Recognition of a Synechocystis chemotaxis protein by an antibody Fv

The target is a methyl-accepting chemotaxis protein from Synechocystis, possibly a single domain of it. All structures and binding effects described here are predicted by computation, not measured.

Target: MGIAVWSEDLACGYELIDLQHQHLFSLINSLDESLQKPITREELSLLLADLLEYTGFHFRCEEELMWSLDYPHLFEHRTIHEKLTKQVMDLQFRLQHEESTLAVFFDVSSFLADWLRHHIQENDIKMIHFVRRVLKEKQEQGKQVQAIG

Starting design: VH: DVQLQESGPSLVKPSQTLSLTCSVTGDSITMYYYSWIRKFPGNRLEYMGYVDGIPYIYYNPSLKSRISITRDTSKNQYYLDLNSVTTEDTATYYCANLFRGYWGQGTLVTVSA VL: DIVLTQSPATLSVTPGNSVSLSCRASQSIGINIHWYQQKSHESPRLLIKAVFNSVSGIPSRFSGSGSGTDFTLSINSVETEDFGMYFCQQFGTLPYTFGGGTKLEIK

This is the structural model for those sequences.
Amino acid sequence: MGIAVWSEDLACGYELIDLQHQHLFSLINSLDESLQKPITREELSLLLADLLEYTGFHFRCEEELMWSLDYPHLFEHRTIHEKLTKQVMDLQFRLQHEESTLAVFFDVSSFLADWLRHHIQENDIKMIHFVRRVLKEKQEQGKQVQAIG
Amino acid sequence: DVQLQESGPSLVKPSQTLSLTCSVTGDSITMYYYSWIRKFPGNRLEYMGYVDGIPYIYYNPSLKSRISITRDTSKNQYYLDLNSVTTEDTATYYCANLFRGYWGQGTLVTVSA
Amino acid sequence: DIVLTQSPATLSVTPGNSVSLSCRASQSIGINIHWYQQKSHESPRLLIKAVFNSVSGIPSRFSGSGSGTDFTLSINSVETEDFGMYFCQQFGTLPYTFGGGTKLEIK
Repeated sequence: MGIAVWSEDLACGYELIDLQHQHLFSLINSLDESLQKPITREELSLLLADLLEYTGFHFRCEEELMWSLDYPHLFEHRTIHEKLTKQVMDLQFRLQHEESTLAVFFDVSSFLADWLRHHIQENDIKMIHFVRRVLKEKQEQGKQVQAIG
Repeated sequence: DVQLQESGPSLVKPSQTLSLTCSVTGDSITMYYYSWIRKFPGNRLEYMGYVDGIPYIYYNPSLKSRISITRDTSKNQYYLDLNSVTTEDTATYYCANLFRGYWGQGTLVTVSA
Repeated sequence: DIVLTQSPATLSVTPGNSVSLSCRASQSIGINIHWYQQKSHESPRLLIKAVFNSVSGIPSRFSGSGSGTDFTLSINSVETEDFGMYFCQQFGTLPYTFGGGTKLEIK
């Protein structure tokens, strides 16, 4: 059905982040579905803009959470976020300024789906394990809030 | 080490555009994101929007038809334009990097005939 | 938009006593809440990150707690320098929102 398939083994256990990941998968699937049929440059540009906007929001949410809890690998994680964001910006710029055929963008949805799955498995889960450990330590010290829905 | 400073007019007439500048020293405005927030009489705070290093720009939907946020990386400044103001836009306006917890001093803008 | 409801609106306290300030969110926001202090004619000052995490330079008498939709800022042994406004701010979804504030005043 969709190229970006959500599964429970991708759940990191922080409800807000898990919902944002599911929404990103949804946006990638919408992009892929649109690429399977005739599409204008304007329509594709809007889909990339929506993806870029939500990606920026999502990465910021993760980075604010990492900063708020003094996550030791914040800089490394943020660098990964910036690299992807710049790649998608470059695609959007090329779409708006180059005469290349839309076929050049056919594999973009597959790339993004693979990137997101790998990023969650390699980076976000480590971050959330840290978050959950901090929360467990605070709960043991004095009845602190649970971060998990 | 990092400082943010708001500048602009303190009095604006209804229906005009409110324009403010945030000057940032000690850090690049391309690091993370930079926001505009306003505080109304009666102490209500409203998040207006941000610009980040990419740049992405976010506007609070409540303001989306009237707000513009831009930046000039060569001057390390970012800007707020709020169109078609009314007396309800009277507030203290702050620029901020909420990610790092830095706020400007705030500038009171009064909208009055 | 997520509504943050702070109570009480005003809290009068004798220095040396302890107080608790409440912030309630209209939906669950995990630990995505900050606490700020704002004194007259000053900008907001970050006190507590992510419910409970201390900010460097903030006195240890400030602490935070909460779960789900209910959050509390606690001030042990209030000092005269602590009077002013206190705001909670959520950072779980856009637009970010702030509570209406609690005014802490000396009795």

Numbering runs sequentially along each chain. Antibody residues carry the prefix VH or VL, and all other residues belong to the target.

The starting Fv lies across a mostly helical surface with both charged and nonpolar patches. VH Tyr33, Tyr50 and Asp52 gather around Arg60, while VH Tyr33 and VL Tyr96 hydrogen-bond to Glu64. VH Phe99, VL Leu46 and VL Lys49 pack against Trp67. VL Ile31 and Phe52 cover a hydrophobic patch that includes Leu69 and Leu135, and VH Ile54 and Tyr56 reach Met89 and Leu52, respectively. This design is the first parent sequence, and any mutant that improves on the parent replaces it.

1. VH L98G gives a large predicted loss. The leucine, in CDR-H3, only grazes Trp67, yet the mutant cannot be placed reliably on the target. So slight a contact does not explain the result; glycine may loosen the loop in this particular sequence.

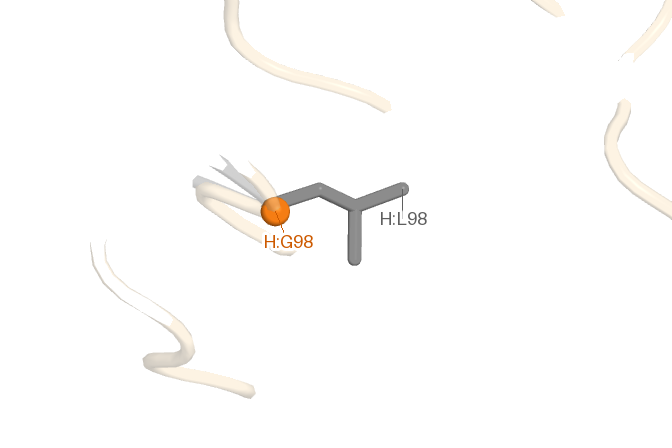
VH L98G overlaid on the parent's pose, in a scheme of gray for old side chains, orange for new and blue for target residues, though none is near enough to draw here. Throughout, dashed lines are the polar contacts of just the one model drawn; some don't hold up in repeat predictions, and the text doesn't count them.

2. With VL A50G and N53R, the modelled interaction gets much weaker. In the parent's CDR-L2, VL Ala50 rests on Leu69, and VL Asn53 hydrogen-bonds to Asp70 and the Ser68 backbone. No dependable complex emerges. Arginine could in principle pair with Asp70 but may be too long here, and glycine removes a packing methyl group.

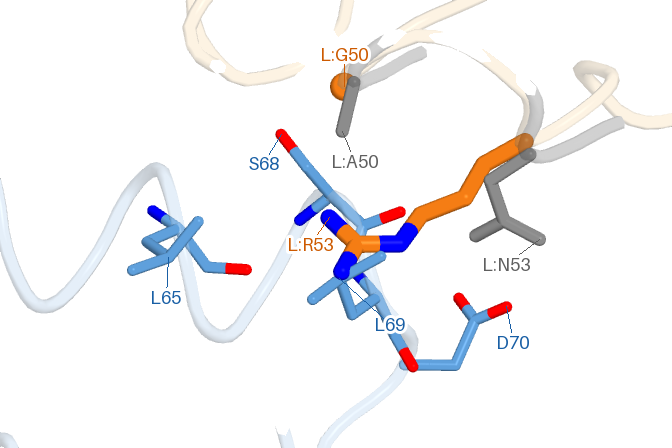
VL A50G and N53R overlaid on the parent's pose, with Leu65, Ser68, Leu69 and Asp70.

3. VH Y56H leaves predicted binding essentially unchanged. The CDR-H2 tyrosine packs against Leu52 and Glu53, whereas histidine hydrogen-bonds to the Leu52 backbone. The polar contact plausibly offsets the smaller ring, and the parent keeps its tyrosine.

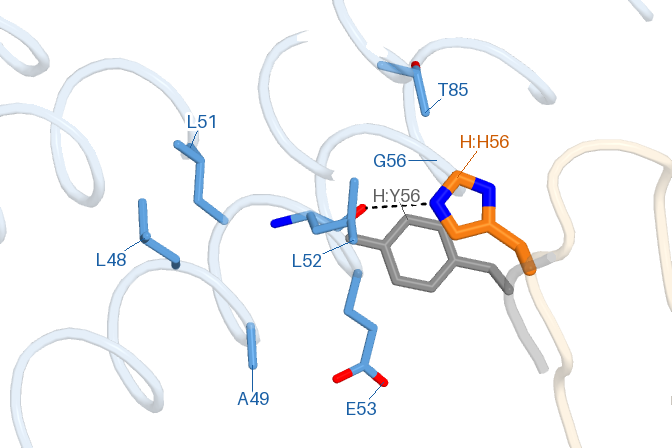
VH Y56H beside Leu52, Glu53, Gly56 and Thr85.

4. Combining VL N32S, A50L and F91I sharply reduces predicted binding. In the parent, VL Asn32 hydrogen-bonds to Tyr14 and contacts Leu16, VL Ala50 meets Leu69, and VL Phe91 lies against Glu64. The mutant's placement is uncertain. Shortened reach, crowding and loss of a flat ring are all possible causes.

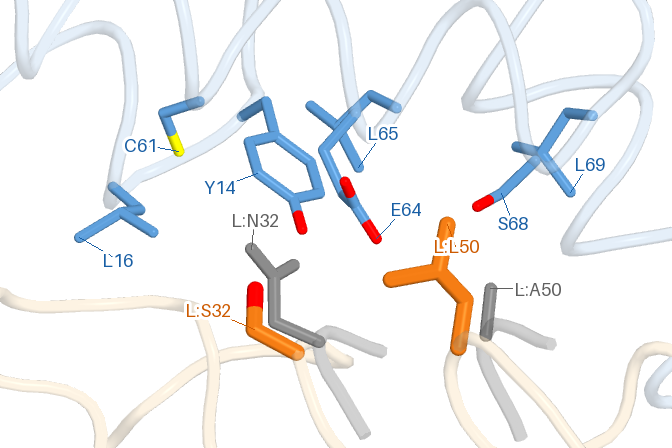
VL N32S and A50L near Tyr14, Leu16, Leu65 and Leu69.

5. VH Y32H, VH F99A and VL G92L together bring a large predicted loss. The histidine gains packing on Arg78 and the leucine on Leu16, but alanine barely reaches the site that VH Phe99 fills among Glu63, Glu64, Trp67 and Leu74. VL Ile31 also loses Tyr14, and VH Arg100 approaches the like-charged Arg78. Removing the central ring is a likely contributor, though it is not tested alone.

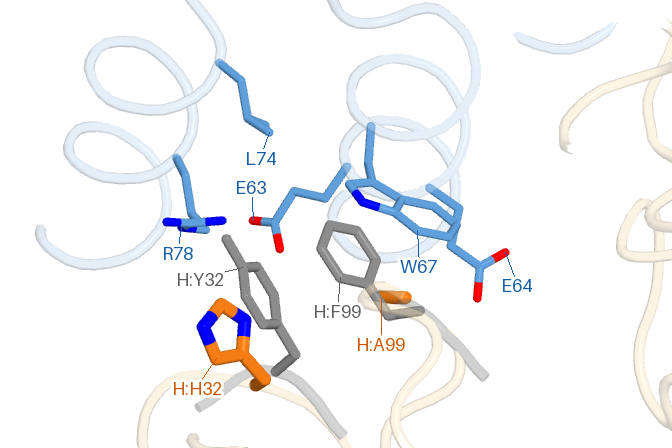
VH F99A and Y32H with Glu63, Glu64, Trp67, Leu74 and Arg78.

6. After VL G30S, predicted binding is about the same. Serine packs on Tyr14 and Leu16, which the CDR-L1 glycine only brushes, and VL Phe91 picks up Leu65. There is evidently room for a side chain, but the extra contact brings no clear benefit and is not kept.

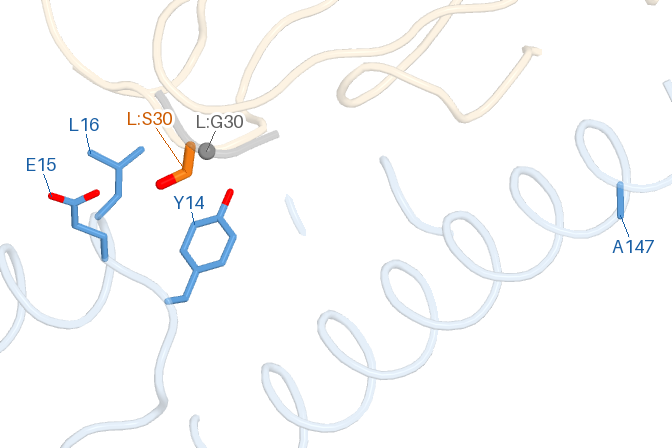
VL G30S beside Tyr14, Glu15 and Leu16.

7. VL I31M makes the modelled interaction far weaker. The isoleucine nestles among Tyr14, Leu65, Leu69 and Leu135, and its backbone hydrogen-bonds to Tyr14. Methionine yields no trustworthy pose. Since both residues are hydrophobic, the patch probably selects for shape, preferring a compact, branched side chain to a long, flexible one.

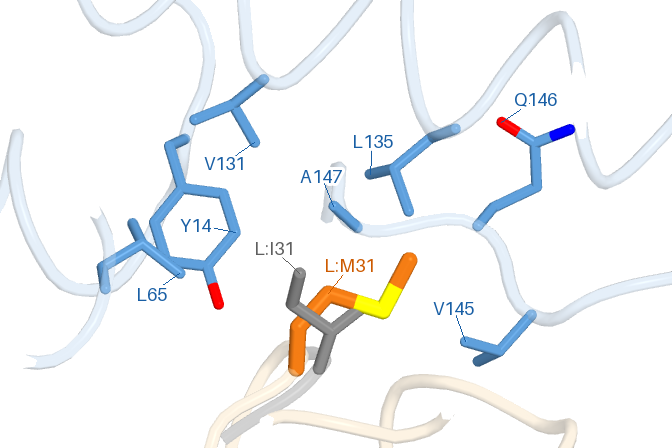
VL I31M overlaid on the parent's pose, with Tyr14, Leu65, Val131 and Leu135.

8. VL T93G produces a predicted gain. Both threonine and glycine barely reach Phe57, so the effect seems indirect, perhaps an easing of CDR-L3 that lets the Fv settle differently. VL Phe91 gains Leu65, VH Ile54 gains Lys86, and VH Tyr56 exchanges Glu53 for Met89. This mutant becomes the parent sequence.

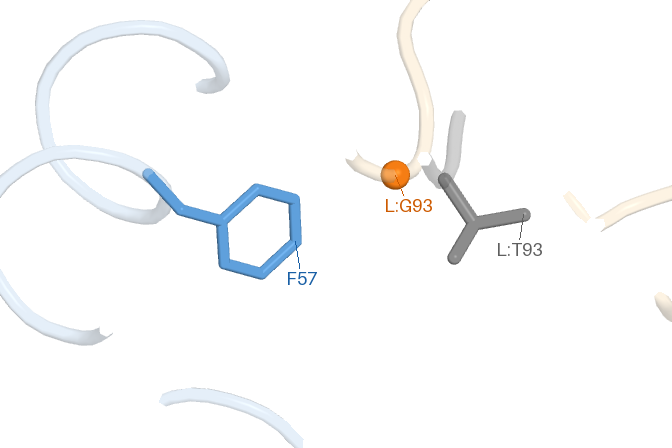
VL T93G next to Phe57.

9. Predicted binding is greatly reduced by VH F99L with VL F91R. In the parent, VH Phe99 packs on Glu63, Trp67 and Leu74, and VL Phe91 on Glu64 and Leu65. No convincing complex forms without them. Arginine might complement Glu64, but burying its charge beside Leu65 could be costly.

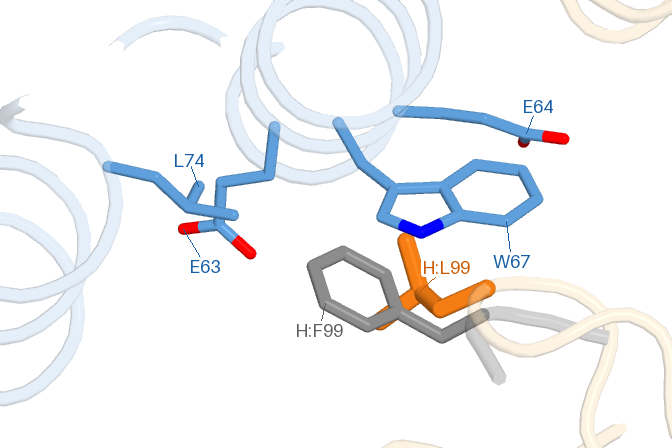
VH F99L overlaid on the parent's pose, with Glu63, Glu64, Trp67 and Leu74.

10. VH F99M has little effect on the modelled interaction. Methionine preserves the packing on Glu63 and Trp67 and a backbone hydrogen bond to Trp67, while trading Leu74 for Glu64. A long nonpolar side chain can apparently stand in for the ring. The parent retains phenylalanine.

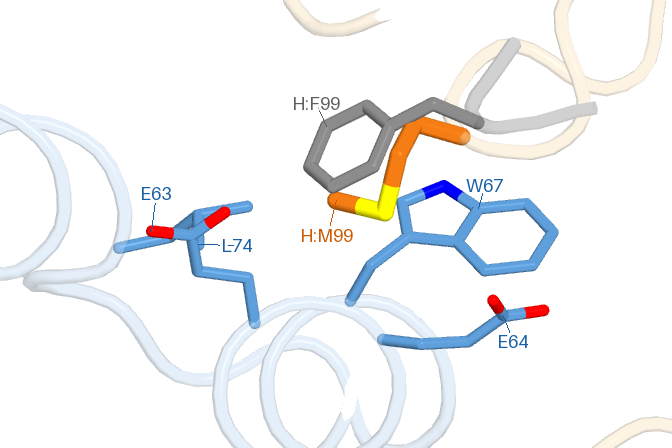
VH F99M among Glu63, Glu64, Trp67 and Leu74.

11. A large predicted loss follows VH Y56L. The tyrosine now spans Leu52 and Met89, and the leucine mutant finds no reliable pose. Given that histidine is tolerated in the earlier parent, this site seems to want a flat ring or a polar group, and not hydrophobicity alone.

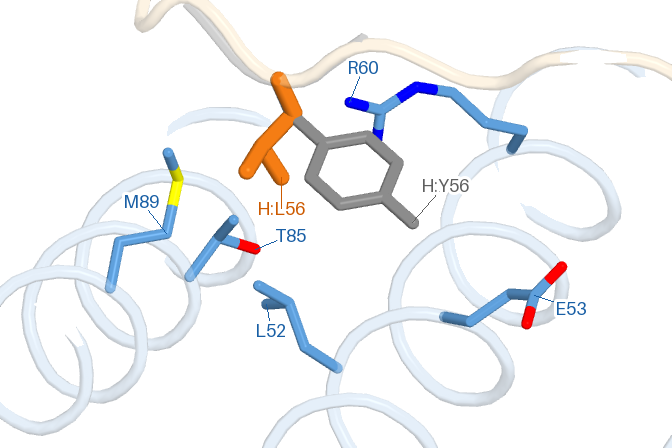
VH Y56L overlaid on the parent's pose, with Leu52, Glu53, Thr85 and Met89.

12. With VH Y32D and L98G, predicted binding is improved. The CDR-H1 tyrosine packs on Phe75 and Arg78; aspartate makes only marginal contact with Arg78 but offers a complementary charge. Glycine, like leucine, just skims Trp67. VH Phe99 shifts from Leu74 to Arg78, and VL Tyr96 loses its hydrogen bond to Glu64. Both substitutions enter the parent sequence. The contrast with mutant 1 suggests that the effect of VH L98G depends on context, here VH Asp32 and VL Gly93.

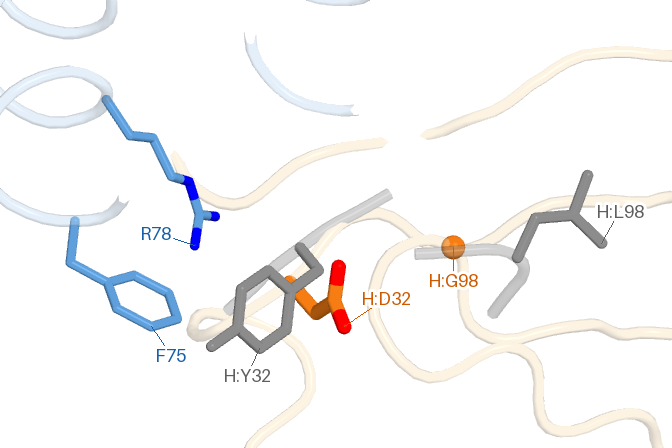
VH Y32D and L98G with Phe75 and Arg78.

13. VH Y33E and VL K49M markedly weaken the modelled interaction. The parent's tyrosine packs on Arg60 and hydrogen-bonds to Glu64, while its framework lysine lies along Trp67 and Ser68 and forms a salt bridge with Asp70. The mutant has no well-defined placement. Glutamate may be repelled by Glu64, and methionine cannot supply the salt bridge.

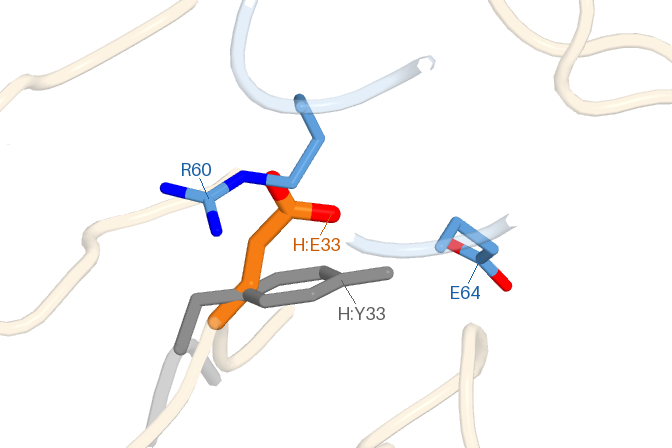
VH Y33E overlaid on the parent's pose, with Arg60 and Glu64.

14. VL F91Y with G92V results in a large predicted loss. VL Phe91 sits against Glu64 and Leu65, and VL Gly92 lightly touches Leu16, Gln20 and Phe57. With no reliable pose the cause is uncertain, but an added hydroxyl and a branched neighbour may overfill this part of CDR-L3.

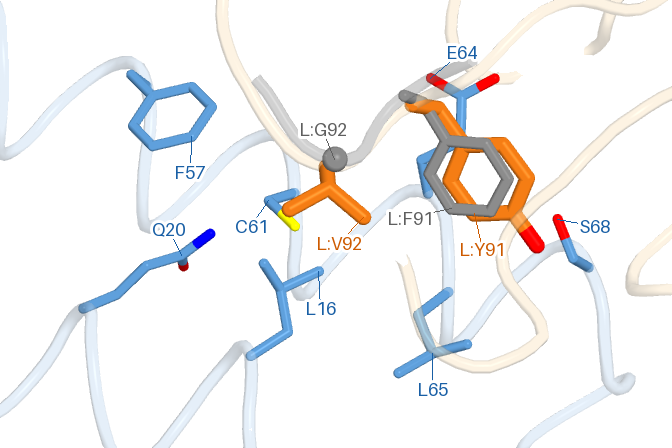
VL F91Y and G92V overlaid on the parent's pose, with Leu16, Phe57, Glu64 and Leu65.

15. For VL F91D and L94Y, predicted binding is strongly reduced. The parent residues pack on Glu64 and Leu65, and on Phe57, respectively, and the mutant cannot be positioned with confidence. Aspartate would put a negative charge beside Glu64, while tyrosine may be too bulky next to Phe57.

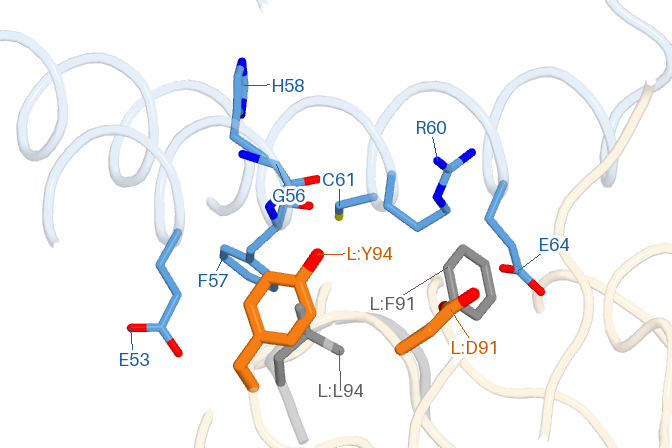
VL F91D and L94Y overlaid on the parent's pose, with Phe57, Arg60 and Glu64.

16. The modelled interaction gets stronger with VH I54N, VL G30E and VL L94E. Asparagine keeps Met89 and exchanges Glu82 and Thr85 for Lys86. VL Glu30 packs on Tyr14 and hydrogen-bonds to the Glu15 backbone, despite their like charges, and VL Glu94 maintains the leucine's contact with Phe57. VH Asp52 loses its salt bridge to Arg60, but VH Tyr47 and Tyr33 gain hydrogen bonds to Arg60 and Glu63, respectively. The rearranged polar network may explain the gain, which cannot be assigned to one substitution. All three are carried forward.

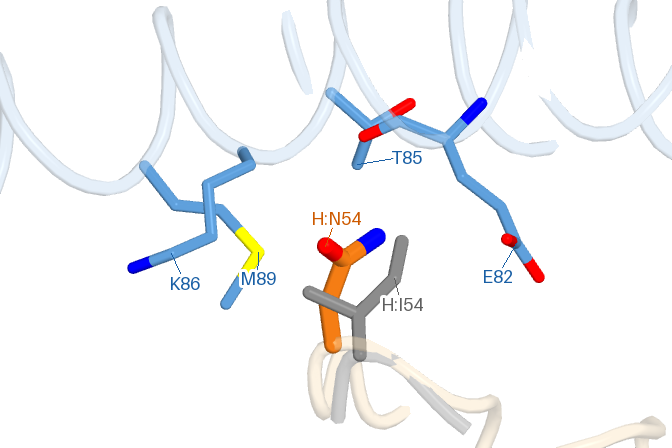
VH I54N with Glu82, Thr85, Lys86 and Met89.

17. VH Y33N and VL H34R give a predicted loss. Arginine turns the histidine's hydrogen bond to Glu64 into a salt bridge and also reaches Trp67 and Ser68. Asparagine, however, gives up the tyrosine's packing on Arg60 and Glu63 and its hydrogen bond to Glu63. Salt bridges from VH Asp32 to Arg78 and from VH Arg100 to Glu64 also disappear, so the new contacts appear to cost more than they return.

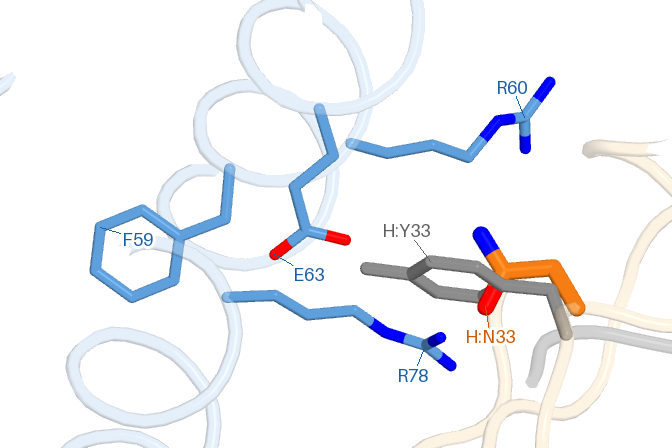
VH Y33N near Phe59, Arg60, Glu63 and Arg78.

The best design is mutant 16, whose predicted binding is far better than that of the start and whose modelled interface is well defined. It carries VH Y32D, I54N and L98G with VL G30E, T93G and L94E.

Final design: VH: DVQLQESGPSLVKPSQTLSLTCSVTGDSITMDYYSWIRKFPGNRLEYMGYVDGNPYIYYNPSLKSRISITRDTSKNQYYLDLNSVTTEDTATYYCANGFRGYWGQGTLVTVSA VL: DIVLTQSPATLSVTPGNSVSLSCRASQSIEINIHWYQQKSHESPRLLIKAVFNSVSGIPSRFSGSGSGTDFTLSINSVETEDFGMYFCQQFGGEPYTFGGGTKLEIK

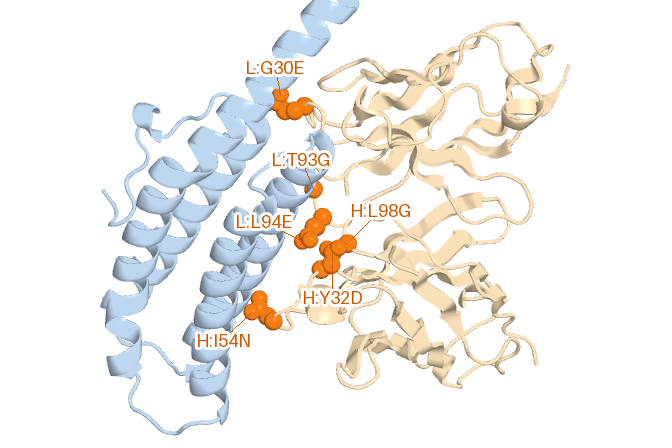
The final complex, with the target pale blue, the Fv pale orange and side chains that differ from the start as orange spheres.

The predictions favor a binder that surrounds Arg60, Glu63 and Glu64 with rings and hydrogen-bonding groups, as VH Tyr33, Tyr47 and Tyr50 and VL Tyr96 do. Trp67 suits a large nonpolar partner at VH 99, either phenylalanine or methionine. The patch around Leu65, Leu69 and Leu135 prefers isoleucine to methionine at VL 31, and the Leu52 site accepts tyrosine or histidine at VH 56. In the final model, VH Asp32 pairs with Arg78, VH Arg100 with Glu64 and VL Lys49 with Asp70, while VL Asn53 hydrogen-bonds to Ser68 and Asp70.

The predicted gains come from positions around this core: glycine at VL 93, glycine at VH 98 in the right context, and polar or acidic residues, introduced in combination, at VH 32 and 54 and VL 30 and 94. The models argue against methionine at VL 31 and leucine at VH 56. They also discourage replacing VH Tyr33, VL Ala50 or VL Phe91, although these are only ever changed alongside other residues.